# Shaping a minibinder against a Streptomyces polyketide cyclase

The target, a polyketide cyclase from Streptomyces: MRLADGPHVECEIEISAEPKRVWELVSDISTSVRHSPELQEVEWLDGADGPAVGARFSGRNRNDVLGEWRTVSRIVEMVEQCSFRWEVVYGDRTSGEALAIWTYLLEPVAEGSGTRLRHGMRIGPARGPLHDFVEKYPEKEEQIIDGRLALLRTGIEATLAGVKAEAEA

The starting design, a 65-residue minibinder: MSRKELIEKVVKEALKYKKENPDISEDELEEYAFEAILELAPELNLYEAFVLAKVVMEEIEKQEN

Modelled complex:
């Protein structure tokens, strides 16, 4: 995939729990902290005390190879039992385009006794560090992007597996 | 090899290469580090290798200052 194509990855899992139960887990950002291999800590910003559209949070992220980095995110969509979406933004609170867009989508299955949960991330459209790497090595663009998407897929799959295990416990 | 051990080894190799090639540009040295990372840790993907090459260049800058 190339940056101009809007690189993204989405995975899904079927969970033997009602959408309400799954929603309670995924709409709580600390669930991602428990199950994401990258996200280590979150902190609500600007006096926020929980998830709501417009609320911002910072994240401390770590990977055994990549090291440690920080993100700032803003919740942009929260439709109960249906969708939860946040955007990664510049740490200086720049409005406008997002560095990345994270999504959870919930759909009832088995006449409402189960949930199909989709989780994914889209890179961009805002310019970030990945754009700098690609500009420096344009002949390696697809390999660089596919490398990041592979890491994201691993984290998304781990998160979905963790949510499933917790929801069905 | 741990991440720390890999970075330390590549920093040492890159500094040696820089001594042998004193006119080398930062971009050329970074490419050397990137290739060394992939040689020592072929399991890494290109995104991981580029991120680590940047870390190596930052460490070289710290040691030279």
């Amino acid at each position: 995939m190339r940056l101009a194509d809007g690189p993204h990855v989405e995975c899904e899992i079927e969970i033997s729990a009602e959408p309400k139960r799954v929603w309670e887990l995924v709409s709580d950002i600390s669930t991602s902290v428990r199950h994401s291999p990258e996200l280590q800590e979150v902190e609500w910003l600007d006096g926020a005390d929980g998830p709501a559209v417009g609320a911002r949070f910072s994240g401390r992220n770590r990977n055994d190879v990549l090291g440690e980095w920080r993100t700032v995110s803003r919740i942009v969509e929260m439709v109960e039992q249906c969708s939860f979406r946040w955007e990664v933004v510049y740490g200086d609170r720049t409005s406008g385009e997002a560095l990345a867009i994270w999504t959870y989508l919930l759909e009832p299955v088995a006449e409402g006794s189960g949930t199909r949960l989709r989780h994914g991330m889209r890179i961009g459209p805002a310019r970030g560090p990945l754009h700098d790497f690609v500009e420096k090595y344009p002949e390696k663009e697809e390999q660089i992007i596919d490398g990041r998407l592979a890491l994201l897929r691993t984290g998304i799959e781990a998160t979905l597996a963790g949510v499933k295990a917790e929801a069905e416990a | 090899m741990s991440r720390k051990e890999l970075i330390e080894k590549v920093v040492k190799e890159a500094l040696k290469y820089k001594k042998e090639n004193p006119d080398i540009s930062e971009d050329e040295l970074e490419e050397y580090a990137f290739e060394a990372i992939l040689e020592l840790a072929p399991e890494l993907n290109l995104y991981e290798a580029f991120v680590l090459a940047k870390v190596v260049m930052e460490e070289i800058e710290k040691q030279e200052n």

The target site includes a loop bearing Val65 and Leu66, a helical stretch from Leu130 to Lys136, a loop from Tyr137 to Lys140, and a helical stretch from Gln143 to Leu151. The binder's third helix lies against the nonpolar part of this surface, while its second helix faces target Lys136. Every edit is to the binder. All structures and outcomes here come from computation, not measurement.

## The nonpolar face and its charged rim

The first variant has glutamate in place of Tyr47 and phenylalanine in place of Val51. The tyrosine touches target Leu66, Leu130, Phe133, Gly147, Arg148 and Leu151, and the valine touches Leu66 and Phe133. Relative to the starting design, the pair weakens the predicted association. Glu47 forms a salt bridge with target Arg148 but packs only against Phe133, while Phe51 keeps only Leu66. The salt bridge probably cannot repay the lost packing.

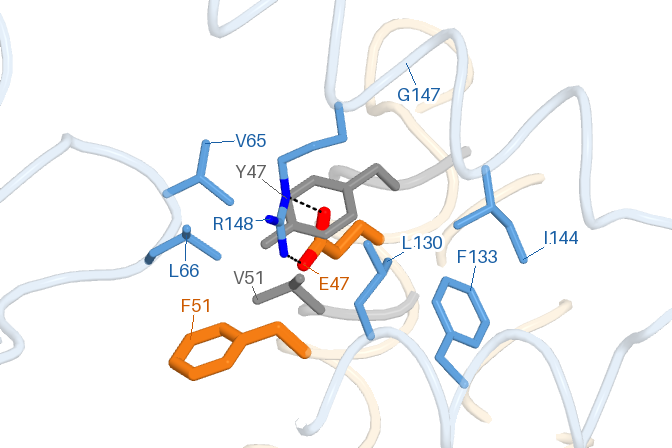
Glutamate in place of Tyr47 and phenylalanine in place of Val51, with old side chains gray, new ones orange, and target residues, including Leu66, Phe133 and Arg148, blue. Throughout, dashed lines are the polar contacts of just the one model drawn; the discussion ignores those that don't recur across predictions.

Alanine in place of Glu30 alters a residue that forms a salt bridge with target Lys136. The variant is predicted to bind about as well as the running best, which remains the starting design. Ala30 makes no lasting target contact, suggesting that the bridge contributes little overall.

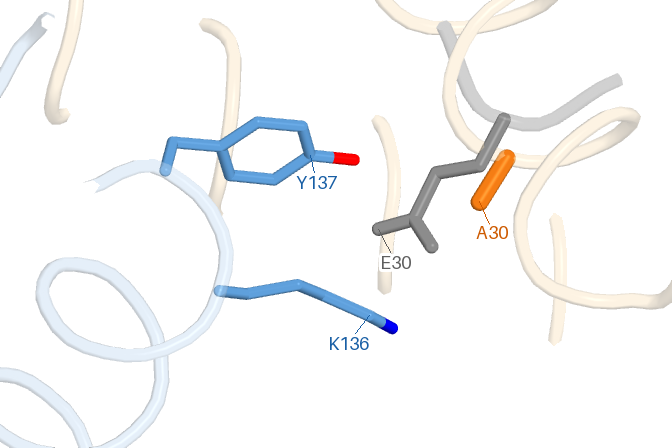
Alanine in place of Glu30, near target Lys136 and Tyr137.

Leucine in place of Phe34, which has no steady target contact, accompanies glycine in place of the broadly packed Tyr47. After these edits, the binder shows a large loss in predicted affinity. No reliable bound arrangement emerges. Glycine removes the ring and tends to destabilize helices, a plausible cause, although the leucine may contribute.

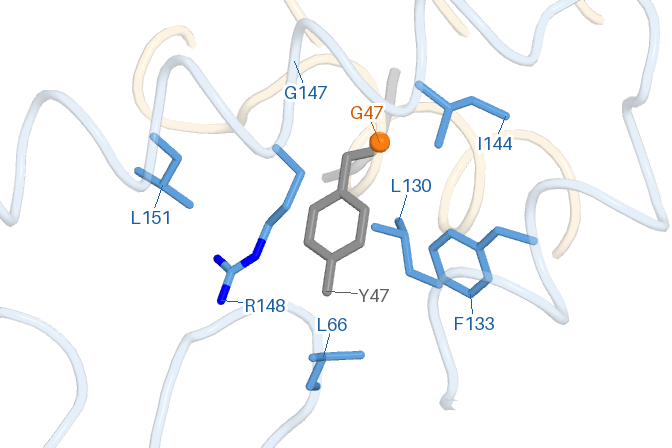
Glycine in place of Tyr47, among target Leu66, Phe133, Arg148 and Leu151.

Another variant has glutamate in place of Asp27, which pairs with target Lys136, and leucine in place of Glu48, which rests against target Val65 and Leu151. We would expect weaker binding than the running best's. The modelled complex is too uncertain for contacts to explain why.

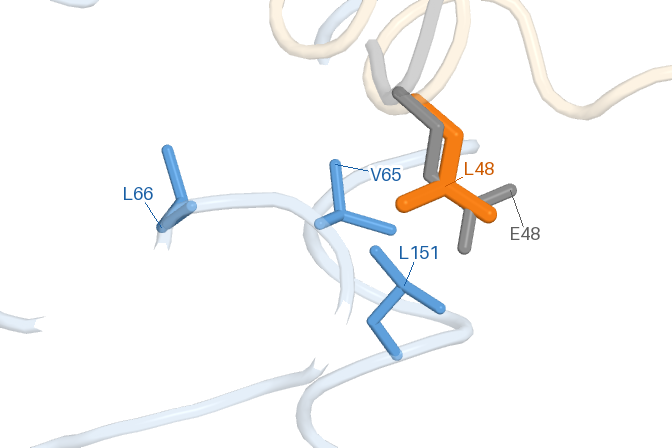
Leucine in place of Glu48, beside target Val65, Leu66 and Leu151.

Arginine in place of Phe50 replaces a ring lying against target Tyr137 and Ile144. In the prediction, this edit appears to impair binding severely. The binder cannot be placed with confidence, perhaps because a charge is costly to bury on this largely nonpolar patch.

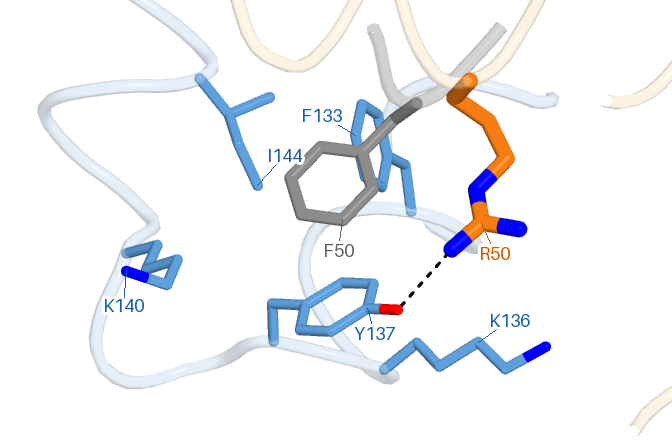
Arginine in place of Phe50, near target Phe133, Tyr137 and Ile144.

Glutamate in place of Leu52 changes a contact with target Val65. The predicted result is a much poorer binder, with no dependable bound geometry. Valine offers a carboxylate nothing to pair with, so this position probably needs a nonpolar side chain.

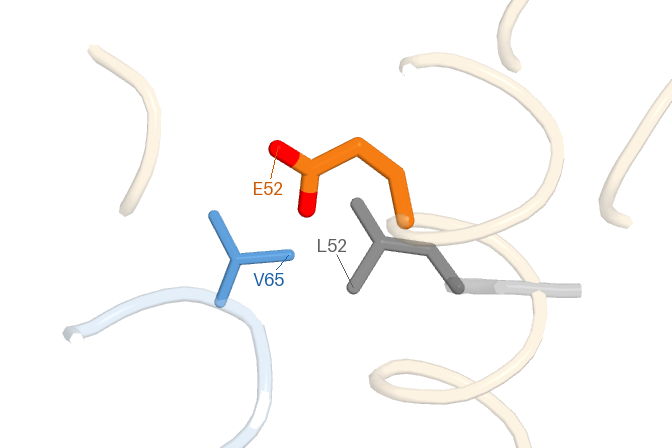
Glutamate in place of Leu52, beside target Val65.

## Around target Tyr137 and Leu151

Arginine in place of Glu31, which only grazes target Tyr137, comes with glutamine in place of Leu38, which has no persistent target contact. Relative to the running best, still the starting design, these edits strengthen the predicted association, and both are carried forward. Arg31 packs against Tyr137, while Gln38 stays out of contact. Arginine's length and charge may suit the aromatic ring and nearby target Glu139, though neither edit is tested alone.

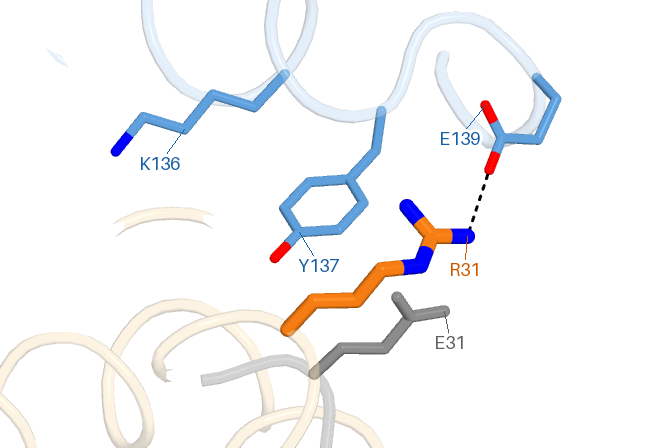
Arginine in place of Glu31, near target Lys136, Tyr137 and Glu139.

Aspartate in place of Glu48 shortens the side chain that meets target Val65 and Leu151. This variant behaves computationally as a badly compromised binder, and its placement is uncertain. Since the charge is unchanged, the likely cause is aspartate's shorter reach or lower helix propensity.

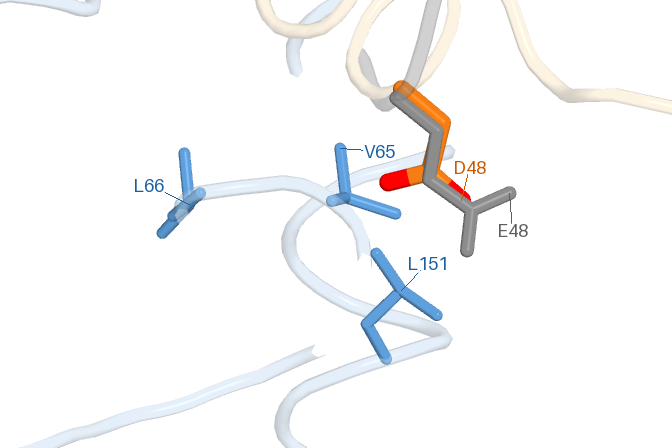
Aspartate in place of Glu48, beside target Val65, Leu66 and Leu151.

Valine in place of Asn45 edits a loop residue that hydrogen-bonds to the backbone of target Gly147. After this edit, predicted affinity falls. Val45 touches target Gly147 and Leu151, but its side chain cannot form the bond, and binder Tyr47 loses contact with Ile144, Gly147 and Leu151. The asparagine may therefore help to seat the tyrosine.

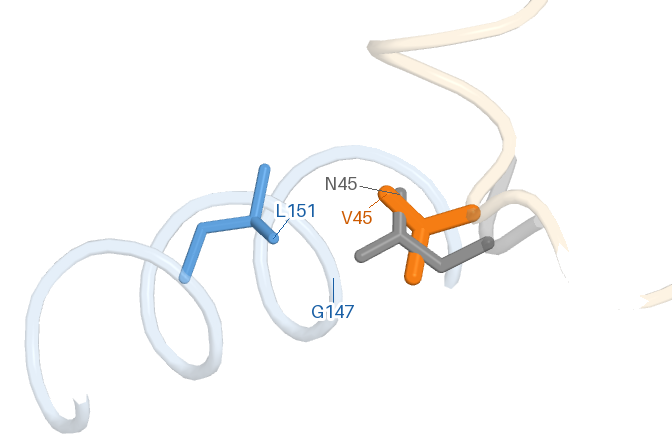
Valine in place of Asn45, beside target Gly147 and Leu151.

Glutamine in place of Tyr47 is combined with tyrosine in place of Phe50. In the running best, Tyr47 reaches target Leu66, Leu130 and the helix around Gly147, while Phe50 meets Phe133 and Tyr137. We would expect this variant to bind more weakly. Gln47 only brushes the target, and binder Asn45 loses its hydrogen bond, whereas Tyr50 keeps both aromatic partners. This points toward position 47 without isolating it.

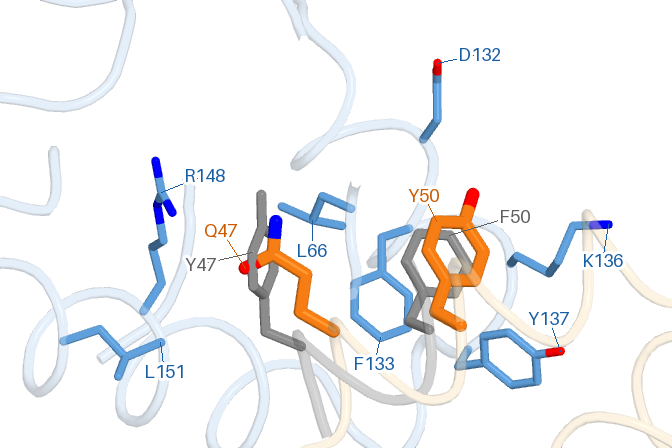
Glutamine in place of Tyr47 and tyrosine in place of Phe50, near target Leu66, Phe133, Tyr137 and Arg148.

Methionine in place of Tyr47 offers the same target pocket a flexible nonpolar chain. The edit appears to impair modelled binding greatly, leaving no trustworthy arrangement of the complex. Hydrophobicity alone seems insufficient here, and tyrosine's shape or hydroxyl probably matters.

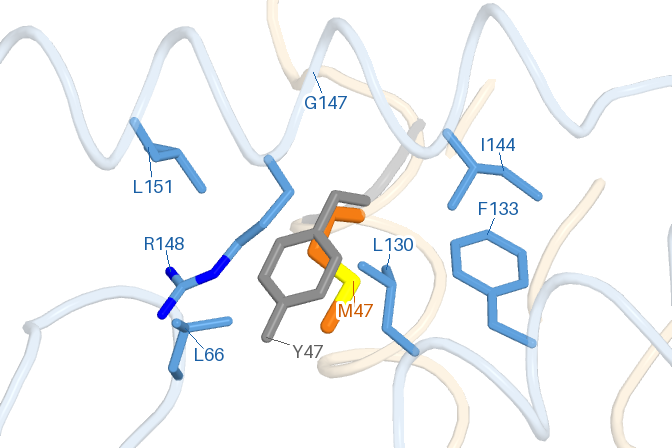
Methionine in place of Tyr47, among target Leu66, Leu130, Ile144 and Leu151.

## Around target Phe133 and Val65

Arginine in place of Glu30 reverses the charge of a residue paired with target Lys136. The predicted result is a much better binder, which becomes the running best. Arg30 lies against target Phe133, binder Phe34 now reaches Phe133 and Ile144, and binder Asp27 packs against Lys136. Because alanine here made little difference in the starting design, the gain probably comes from what arginine adds more than from removing the acid.

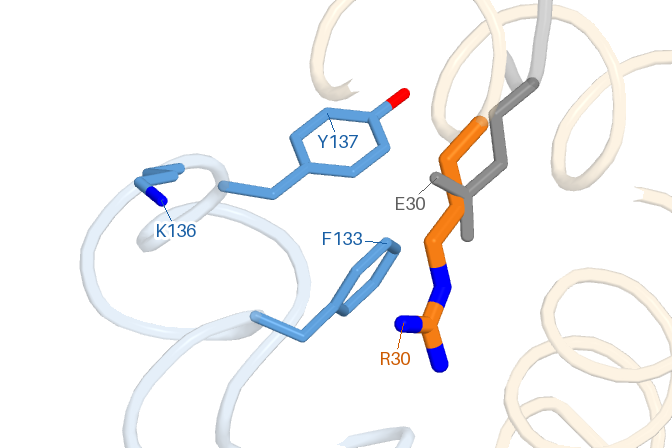
Arginine in place of Glu30, near target Phe133, Lys136 and Tyr137.

The next variant has tryptophan in place of Phe50, which now touches target Pro129, Leu130 and Phe133, and isoleucine in place of Leu52, which touches Val65. It is modelled as a severely compromised binder. Ile52 retains its partner, but Trp50 shifts toward target Lys136 and Tyr137. Binder Arg30 loses Phe133, and Arg31 loses both Tyr137 and a salt bridge to target Glu139. The larger ring may crowd the arginines out.

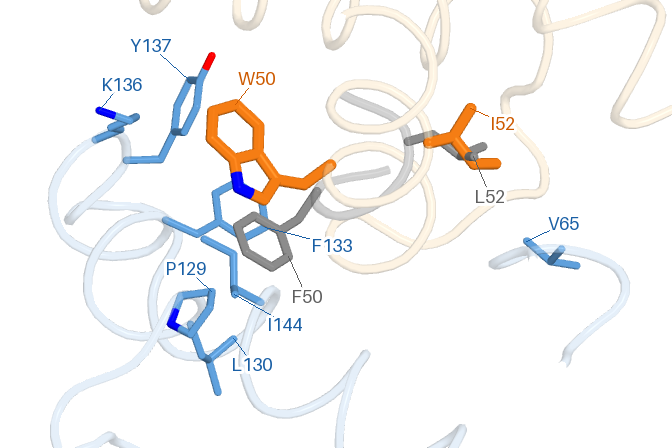
Tryptophan in place of Phe50 and isoleucine in place of Leu52, near target Val65, Phe133 and Tyr137.

Methionine in place of Arg3, which hydrogen-bonds to the backbone of target Val65 and Leu66, joins leucine in place of Phe50, beside target Phe133. After these edits, computed affinity drops sharply. Met3 touches Val65 without those bonds, and Leu50 meets Phe133, Tyr137 and Ile144. Binder Arg30 again loses Phe133, and Arg31 its salt bridge. Either edit could be responsible.

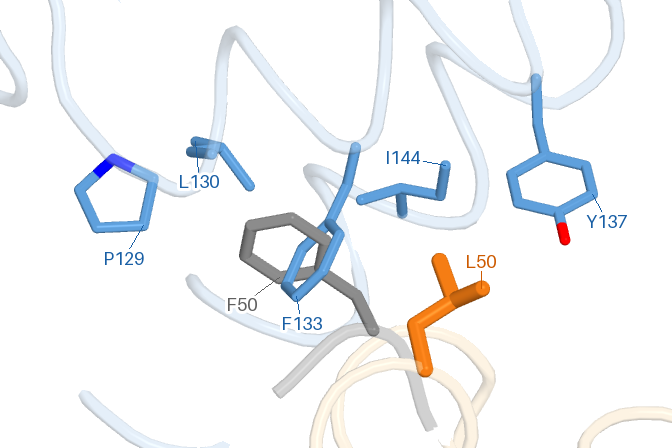
Leucine in place of Phe50, near target Phe133, Tyr137 and Ile144.

Aspartate in place of Arg31, the partner of target Tyr137 and Glu139, is paired with glutamine in place of Phe50, on the Phe133 patch. We would expect far weaker binding than the running best's. Asp31 forms a salt bridge with target Lys136 and a hydrogen bond with Tyr137, while Gln50 retains only Phe133. The new polar contacts apparently cannot offset the lost packing and Glu139 pairing.

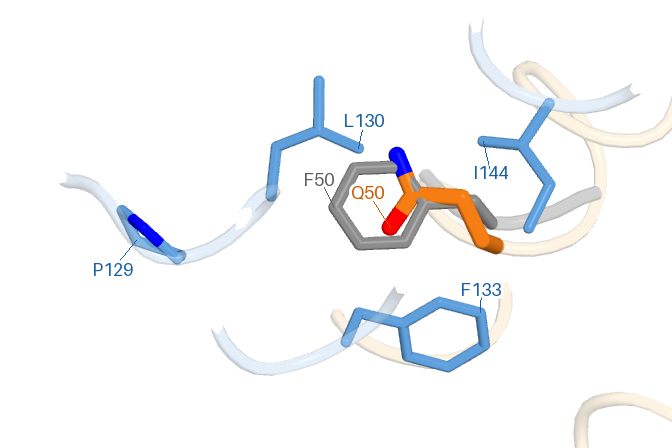
Glutamine in place of Phe50, near target Pro129, Leu130 and Phe133.

Glutamate in place of Arg31 and tyrosine in place of Phe50 alter those same contacts. Together they appear to impair predicted binding severely. Glu31 scarcely reaches target Tyr137, Tyr50 rests on Phe133 and Tyr137, and binder Arg30 loses Phe133. Repulsion from target Glu139 and the added hydroxyl's bulk may both contribute.

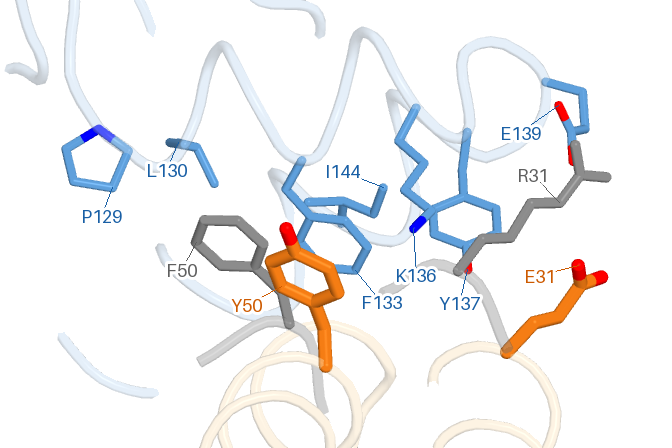
Glutamate in place of Arg31 and tyrosine in place of Phe50, near target Phe133, Tyr137 and Glu139.

Alanine in place of Glu48, which now touches target Val65, Leu66 and Leu151, comes with tryptophan in place of Phe50, next to Phe133. The prediction is a far poorer binder than the running best. Ala48 only skims Val65, Trp50 leans on Phe133 and Lys136, and binder Asp27 stops packing against that lysine. Lost reach at one position and excess bulk at the other would fit the earlier variants.

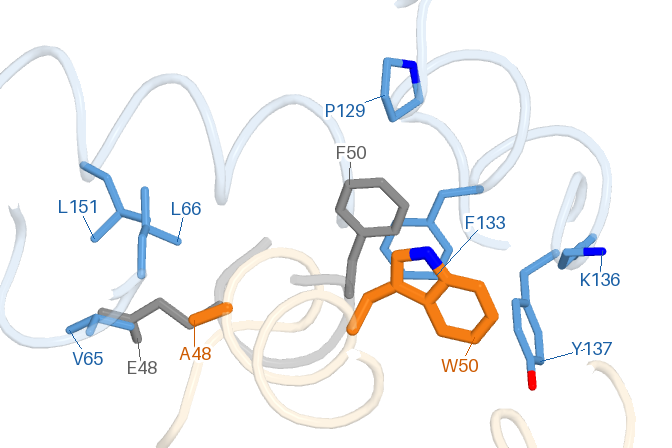
Alanine in place of Glu48 and tryptophan in place of Phe50, near target Val65, Phe133, Lys136 and Leu151.

Glutamate in place of Lys4, which has no stable target contact, accompanies alanine in place of Phe50, which touches target Pro129, Leu130 and Phe133. Relative to the running best, the pair strengthens the predicted association, and both edits are kept. Ala50 sits against target Phe133 and Tyr137, and binder Arg31 gains a hydrogen bond to the backbone of Lys136. Binder Arg30 moves from Phe133 to Lys136 despite their like charges, and Phe34 loses Phe133 and Ile144. A small residue may let the second helix settle differently, but these mixed changes do not fully explain the gain, and Glu4 may contribute.

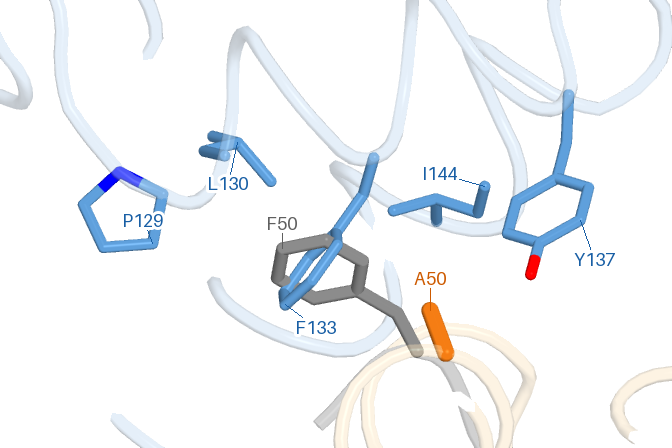
Alanine in place of Phe50, near target Leu130, Phe133 and Tyr137.

## The interface as a whole

The best design overall: MSREELIEKVVKEALKYKKENPDISEDELRRYAFEAIQELAPELNLYEAAVLAKVVMEEIEKQEN

It carries Glu4, Arg30, Arg31, Gln38 and Ala50. Its interface is modelled with confidence, and it is predicted to bind far better than the starting design.

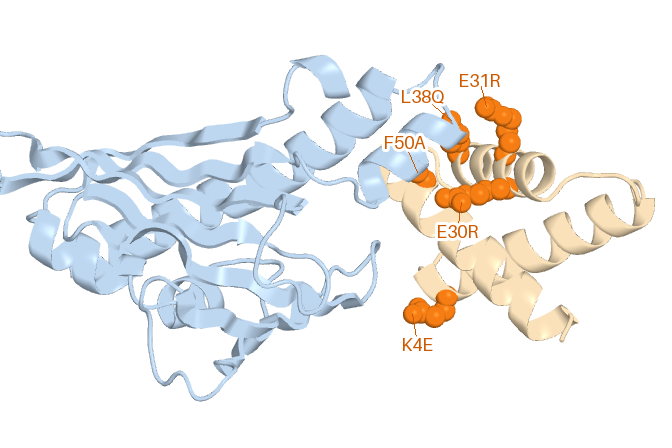
The final complex, with the target pale blue, the binder pale orange, and side chains that differ from the start as orange spheres.

The predictions favor a binder anchored by tyrosine at position 47, between target Leu66, Phe133 and the Gly147 helix, with Asn45 bonding to the backbone alongside. At target Val65, they favor keeping binder Arg3 as a hydrogen-bond donor, Glu48 at its full length and Leu52 as a nonpolar partner. On the second helix they favor arginines at 30 and 31, which in the final design combine packing with salt bridges to target Asp132 and Glu139, respectively.

At position 50, alanine is favored in combination with Glu4, whereas every variant with a larger replacement fares worse, although only arginine is tested alone. The predictions argue against removing the Tyr47 ring, shortening Glu48, giving up the Asn45 hydrogen bond, or placing a charge at position 50 or 52. With less certainty, they also disfavor an acid at position 31.